# Tuning a nanobody against a Death-on-curing family protein

The target, a Death-on-curing family protein from Spirochaetota: MRRISVGQVLLIHKYLIEVSGGVDGIRDYRLLDSAVQAPFQTFDGEDLYPGSMRKAAALCFGLIQNHPFIDGNKRIGVHVLDVFLQINGIHLQYSDEALVELGFSVADGMWGFAEILAWISRHTSDAAL

The starting nanobody: QWQLVESGGGLVQAGGSLRLSCTASGFTVSDYSMGWYRQTAGNEREWVALISIDGATFYADSVKGRFTISRDNAKNTVYLQMNSLKPEDTAVYYCTATYYDTDDYSAHKYWGQGTPVTVSS

Numbering runs sequentially along each chain, with no antibody scheme. The site is mostly helical. The binder's CDR3 lies across target Arg75, Asp96, Glu97, Val100 and Phe104, while CDR2 meets target Glu101, Trp111 and Arg122. Binder Ser33 hydrogen-bonds to that Glu101, and framework Trp47 rests against target Met110.

All structures and effects on binding here are computed, not measured. Each round starts from the best design so far, the baseline.

## Round 1: I53L+Y105F

I53L+Y105F makes predicted binding stronger, and both changes are kept. Leu53 preserves isoleucine's contacts with target Glu97 and Glu101, including the backbone hydrogen bond to Glu101. Phe105 gives up tyrosine's hydrogen bond to target His79 but adds Lys74, Val78 and Phe104 to its contacts with Arg75 and Val100. Binder Leu50 also reaches target Trp111. Broader nonpolar packing may explain the gain, though neither change is tested alone.

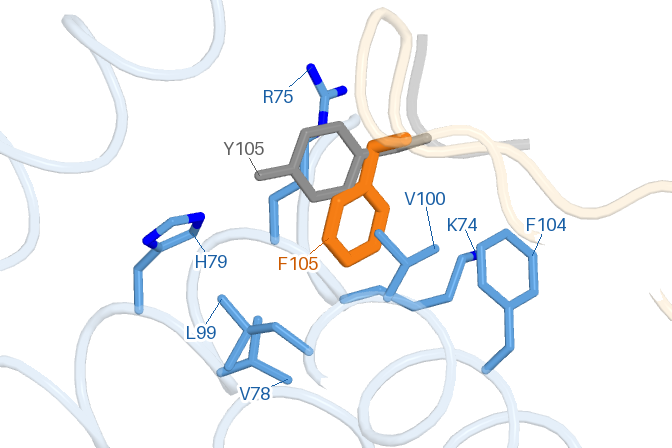
Y105F, with the old side chain gray, the new one orange, and target residues including Arg75, His79 and Val100 blue. Only one of the repeated predictions is pictured each time, with dashes for its possible hydrogen bonds; only those that persist from model to model count as bonds in the text.

## Round 2: L53N+D101L

When L53N+D101L is introduced into the baseline, predicted binding is greatly weakened. No reliable complex emerges, so any explanation is tentative. Polar asparagine may be a poor substitute for leucine against the carbon stems of target Glu97 and Glu101. Binder Asp101 only grazes target Val100, but could help shape CDR3.

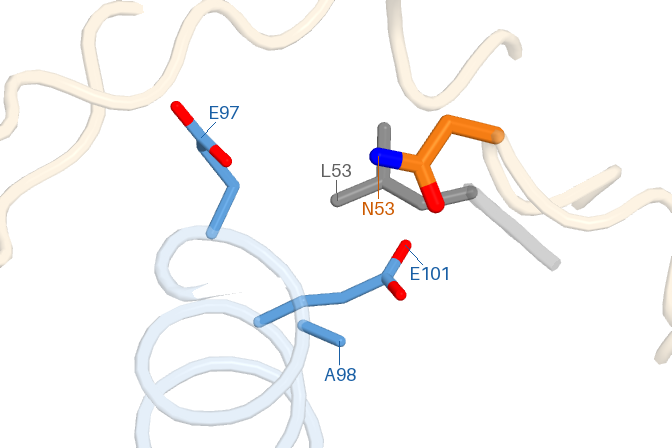
L53N overlaid on the baseline pose, beside target Glu97, Ala98 and Glu101.

## Round 3: T102K+S106V

Carrying T102K+S106V, the binder is expected to attach less firmly. Lysine looks like a natural partner for target Asp96 and Glu97, yet it forms no salt bridge and loses threonine's contact with Glu97. Val106, like serine, only brushes target Val100 and Phe104, so its hydrophobic surface seems to buy little.

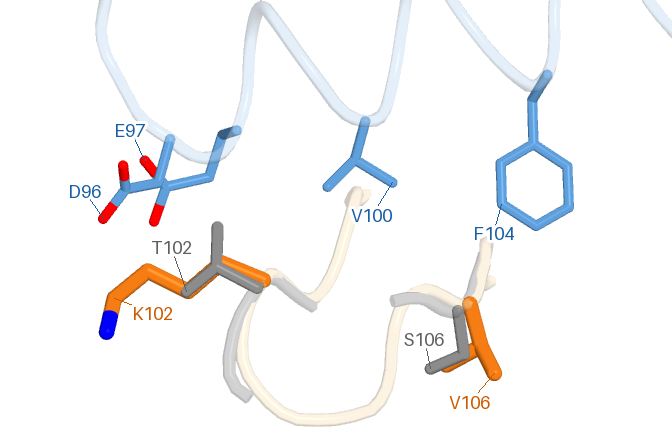
T102K+S106V with target Asp96, Glu97, Val100 and Phe104.

## Round 4: A107G

The computed effect of A107G is an improvement, and it joins the baseline. Removing the methyl group nearly ends this position's contact with target Phe104. Elsewhere, binder Asp103 gains a backbone hydrogen bond to target Arg75, binder Phe105 trades target Phe104 for Leu99, and binder Asp54 settles against target Arg122. Glycine's backbone freedom probably lets the loop seat better.

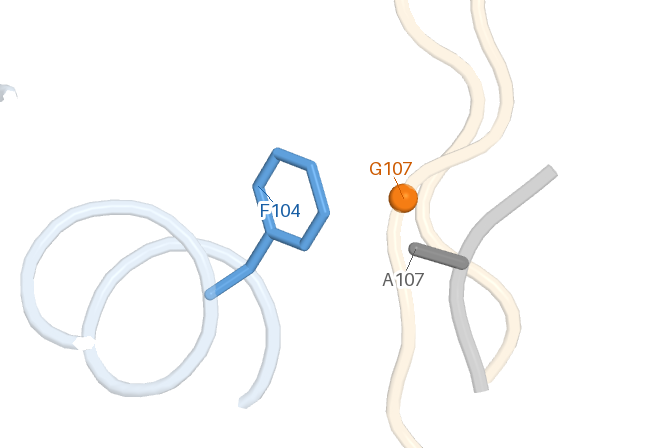
A107G beside target Phe104.

## Round 5: D103W+F105W

The binder is changed by D103W+F105W, and modelled binding suffers. Trp103 loses the backbone hydrogen bond to target Arg75 and finds no lasting partner. Trp105 retains phenylalanine's contacts and adds target His79, while binder Asp54 ends up near the like-charged target Glu101. The lost bond, the repulsion or the extra bulk could each contribute.

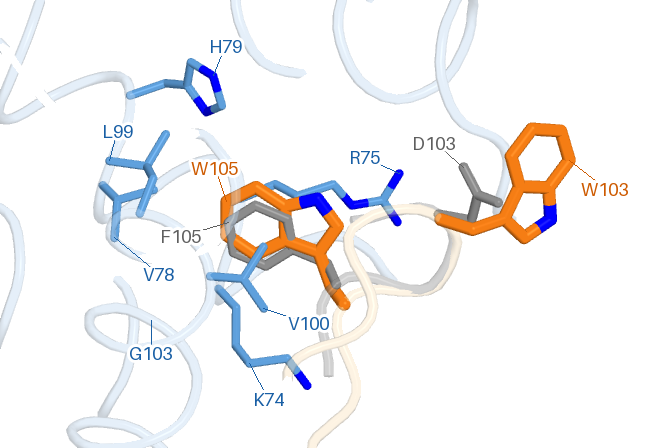
D103W+F105W with target Lys74, Arg75, Val78, His79, Leu99 and Val100.

## Round 6: D54H+T102R

D54H+T102R makes predicted binding far weaker, with no dependable placement on the target. In the baseline, Asp54 forms a salt bridge with target Arg122, which histidine cannot reproduce. Arginine also puts a long chain where compact Thr102 meets target Asp96, Glu97 and Val100. Either change could be responsible.

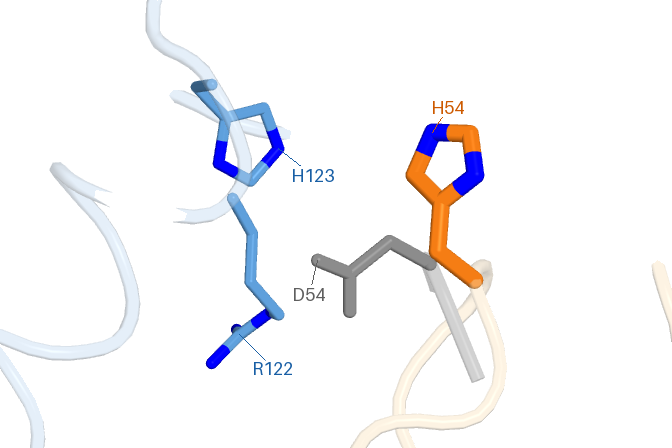
D54H overlaid on the baseline pose, near target Arg122 and His123.

## Round 7: T28S+S52A

When T28S+S52A is introduced, computed binding is essentially unchanged, so the baseline stays. Binder position 28 in CDR1 has no persistent target contact with either residue. Ala52 sits against target Trp111 as serine does, suggesting that the hydroxyl is dispensable.

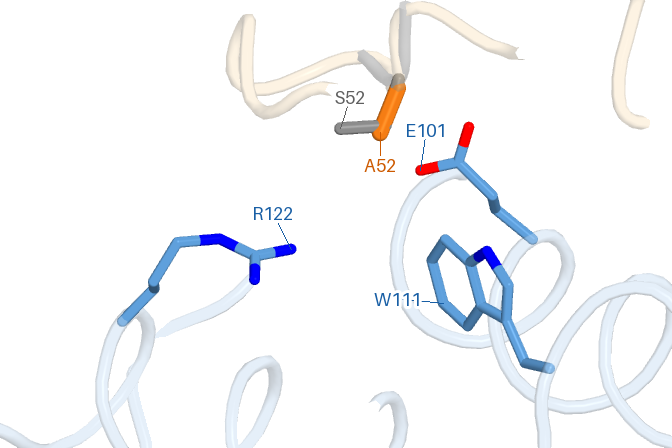
S52A with target Glu101, Trp111 and Arg122.

## Round 8: T102V+D104K

Carrying T102V+D104K, the binder is predicted to attach about as firmly, and neither change is kept. Valine, close to threonine in shape, holds on to target Asp96 and Glu97 but loses Val100. Binder position 104 only skims target Arg75 before and after, which may be why its charge reversal is tolerated.

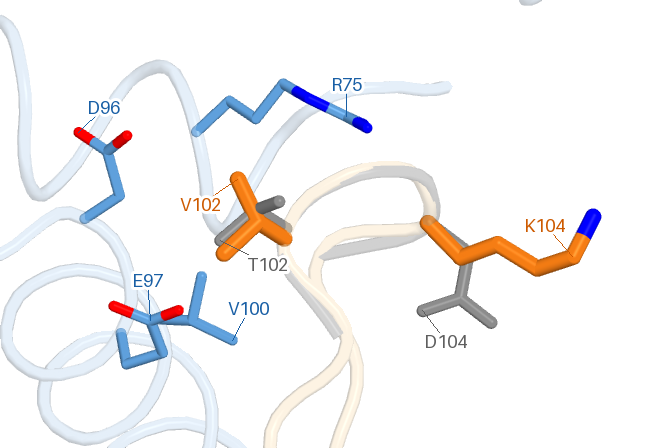
T102V+D104K with target Arg75, Asp96, Glu97 and Val100.

## Round 9: S52T

The effect of S52T, judged against the baseline, is a large reduction in predicted binding. Thr52 still contacts target Trp111, but the binder shifts on the target. This change stands alone, so the cost traces to one added methyl group. The likely reading is that there is no room for a branched side chain here.

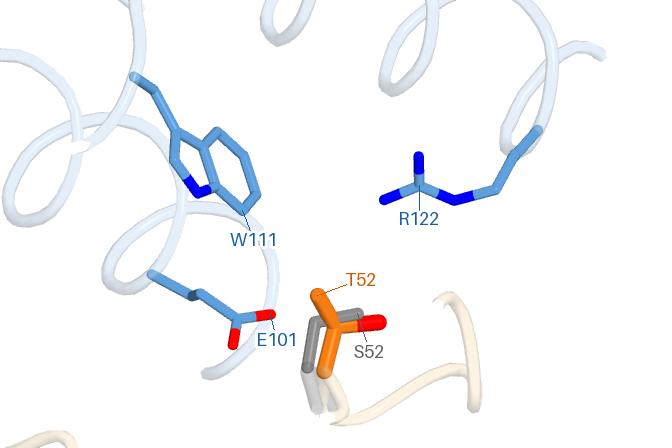
S52T with target Glu101, Trp111 and Arg122.

## Round 10: D54F+T102I

The binder takes on D54F+T102I, and predicted binding is severely impaired, leaving no trustworthy complex. Phenylalanine removes the charge that pairs with target Arg122. Isoleucine adds bulk beside target Asp96, Glu97 and Val100. Since the similar valine is tolerated there, suspicion falls more on D54F.

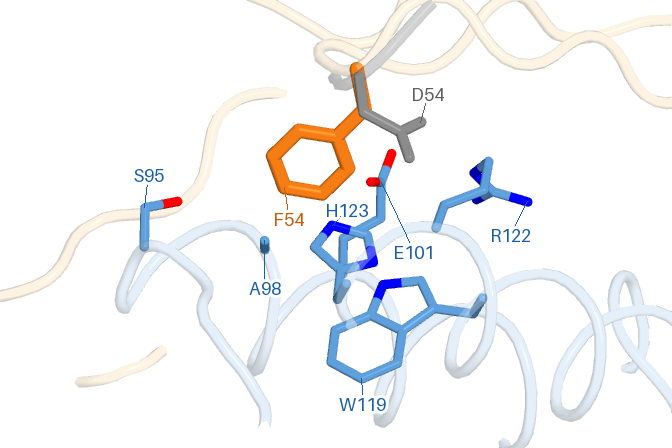
D54F overlaid on the baseline pose, among target Ala98, Trp119, Arg122 and His123.

## Round 11: S52Y+T102K

S52Y+T102K makes modelled binding much weaker, and the binder cannot be placed reliably. If threonine already crowds the space beside target Trp111, a tyrosine ring should be harder still to fit. Lys102 also appears in the weaker round 3 variant and may add to the loss.

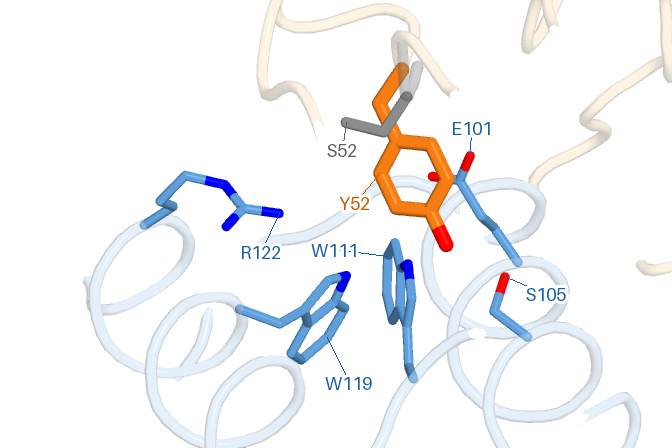
S52Y overlaid on the baseline pose, with target Glu101, Ser105, Trp111 and Trp119.

## Round 12: F58M+F105D

When F58M+F105D goes into the baseline, predicted binding is weakened. Met58 keeps contact with target Trp111 but loses Glu115. Asp105 gains a salt bridge to target Arg75 and still meets Val100, but gives up the ring's contacts with Lys74, Val78 and Leu99. The new charge pair apparently cannot repay the packing lost across both positions.

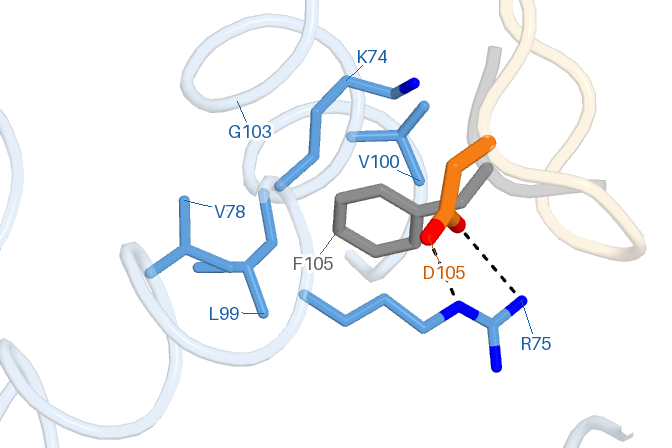
F105D with target Lys74, Arg75, Val78, Leu99 and Val100.

## Round 13: S52A

Carrying S52A alone, the binder is expected to attach with about equal firmness, and serine stays. Contact with target Trp111 is preserved. Set beside the threonine result, this suggests that small size matters more than polarity here.

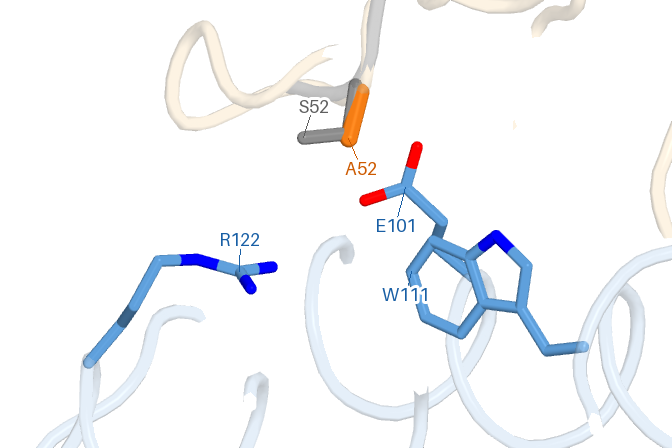
S52A beside target Trp111, with Glu101 and Arg122.

## Round 14: T98I+S106E

The effect of T98I+S106E on computed binding is an improvement, and the pair is carried forward. Ile98 reaches target Phe104, where threonine has no stable contact. Glu106 replaces serine's glancing contacts with a salt bridge to target Lys74.

Binder Tyr100 also gains a hydrogen bond to target Glu101, and binder Lys109 now lies against target Phe104 and pairs with Asp108. Both changes plausibly put underused positions to work, but their shares cannot be separated.

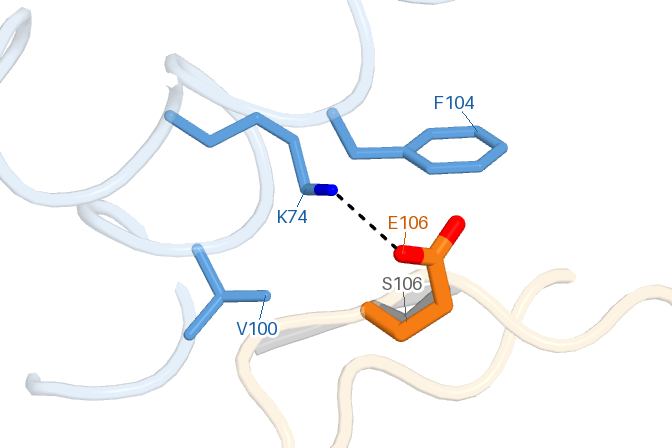
S106E with target Lys74, Val100 and Phe104.

## Round 15: T102P+G107A

The binder is changed by T102P+G107A, and weaker predicted binding follows. Pro102 loses target Val100. Ala107 regains target Phe104, but binder Ile98 loses it, and binder Leu50 parts from target Met110 and Trp111. Both changes restrict the backbone, which fits the inference from round 4 that this loop benefits from freedom to settle.

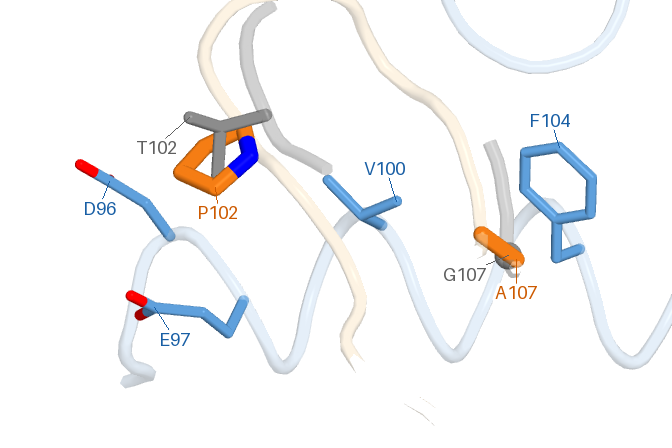
T102P+G107A with target Asp96, Glu97, Val100 and Phe104.

## Round 16: T102V

When T102V is introduced alone, modelled binding is left about the same, and the baseline stands. Valine again contacts target Asp96 and Glu97 without Val100. Neither that contact nor threonine's hydroxyl seems essential, so losing Val100 is unlikely to explain round 15 by itself.

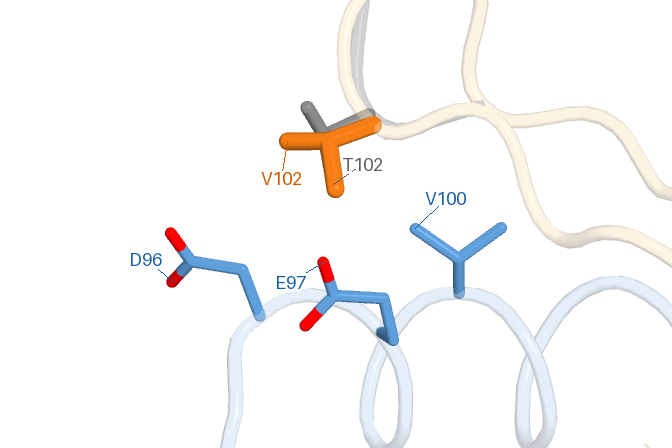
T102V with target Asp96, Glu97 and Val100.

## Round 17: L50F+D54W

Carrying L50F+D54W, the binder is predicted to attach far less firmly, and no credible bound arrangement appears. Phenylalanine may overfill the space Leu50 occupies against target Met110 and Trp111. Tryptophan replaces the acidic partner of target Arg122 with a large neutral ring. Either could disrupt the CDR2 side of the interface.

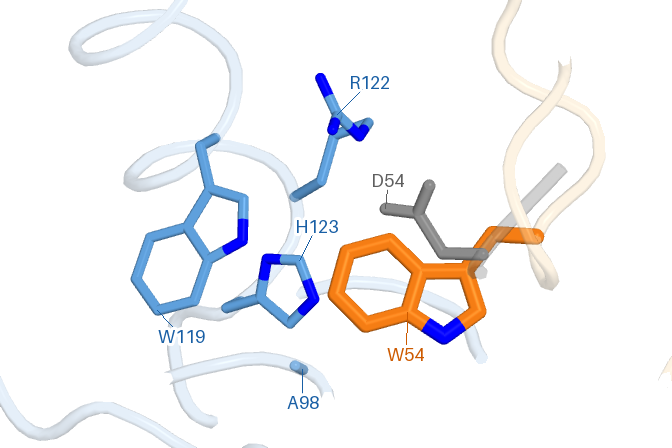
D54W overlaid on the baseline pose, with target Ala98, Trp119, Arg122 and His123.

## Round 18: S52A

The predicted effect of S52A, judged against the current baseline, is neutral, and it is not adopted. Alanine again matches serine's contact with target Trp111, so the intervening CDR3 changes do not appear to alter what this position accepts.

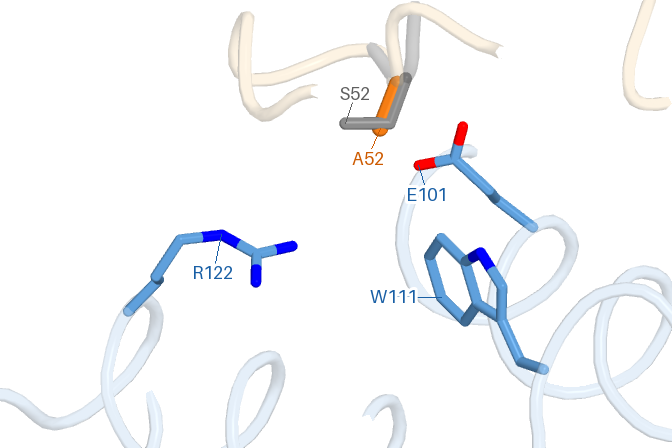
S52A among target Glu101, Trp111 and Arg122.

## The resulting design

The best design carries I53L+T98I+Y105F+S106E+A107G. It is predicted to bind far better than the starting nanobody, and its interface is modelled with confidence.

Its sequence: QWQLVESGGGLVQAGGSLRLSCTASGFTVSDYSMGWYRQTAGNEREWVALISLDGATFYADSVKGRFTISRDNAKNTVYLQMNSLKPEDTAVYYCTAIYYDTDDFEGHKYWGQGTPVTVSS

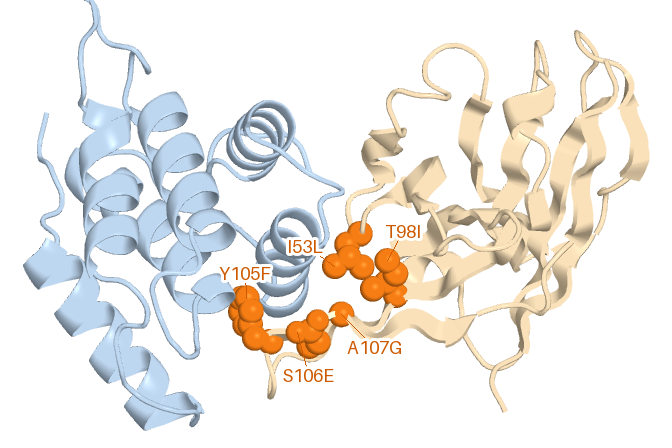
The whole final complex, with the target pale blue, the binder pale orange and side chains that differ from the start as orange spheres.

## What this target wants from a binder

In CDR3, the predictions favor nonpolar packing flanked by matching charges. Binder Phe105 fits the patch formed by target Lys74, Arg75, Val78, Leu99 and Val100, while binder Ile98 and Tyr100 cover target Phe104. Binder Glu106 and Lys109 pair with target Lys74 and Asp108, respectively. Glycine is preferred to alanine at binder position 107, and compact threonine or valine suits 102.

In CDR2, they favor serine or alanine at 52, with Leu50 and Phe58 alongside it on target Trp111. Binder Leu53 lies against target Glu97 and Glu101, and binder Asp54 supplies the negative charge for target Arg122. Every variant replacing that aspartate fares far worse, although each also carries another change.

The clearest thing to avoid is branching or bulk at binder position 52. On the less certain evidence of paired changes, the predictions also disfavor large neutral rings at 54, long basic side chains or proline at 102, and giving up the aromatic rings at 58 and 105, even for a new salt bridge.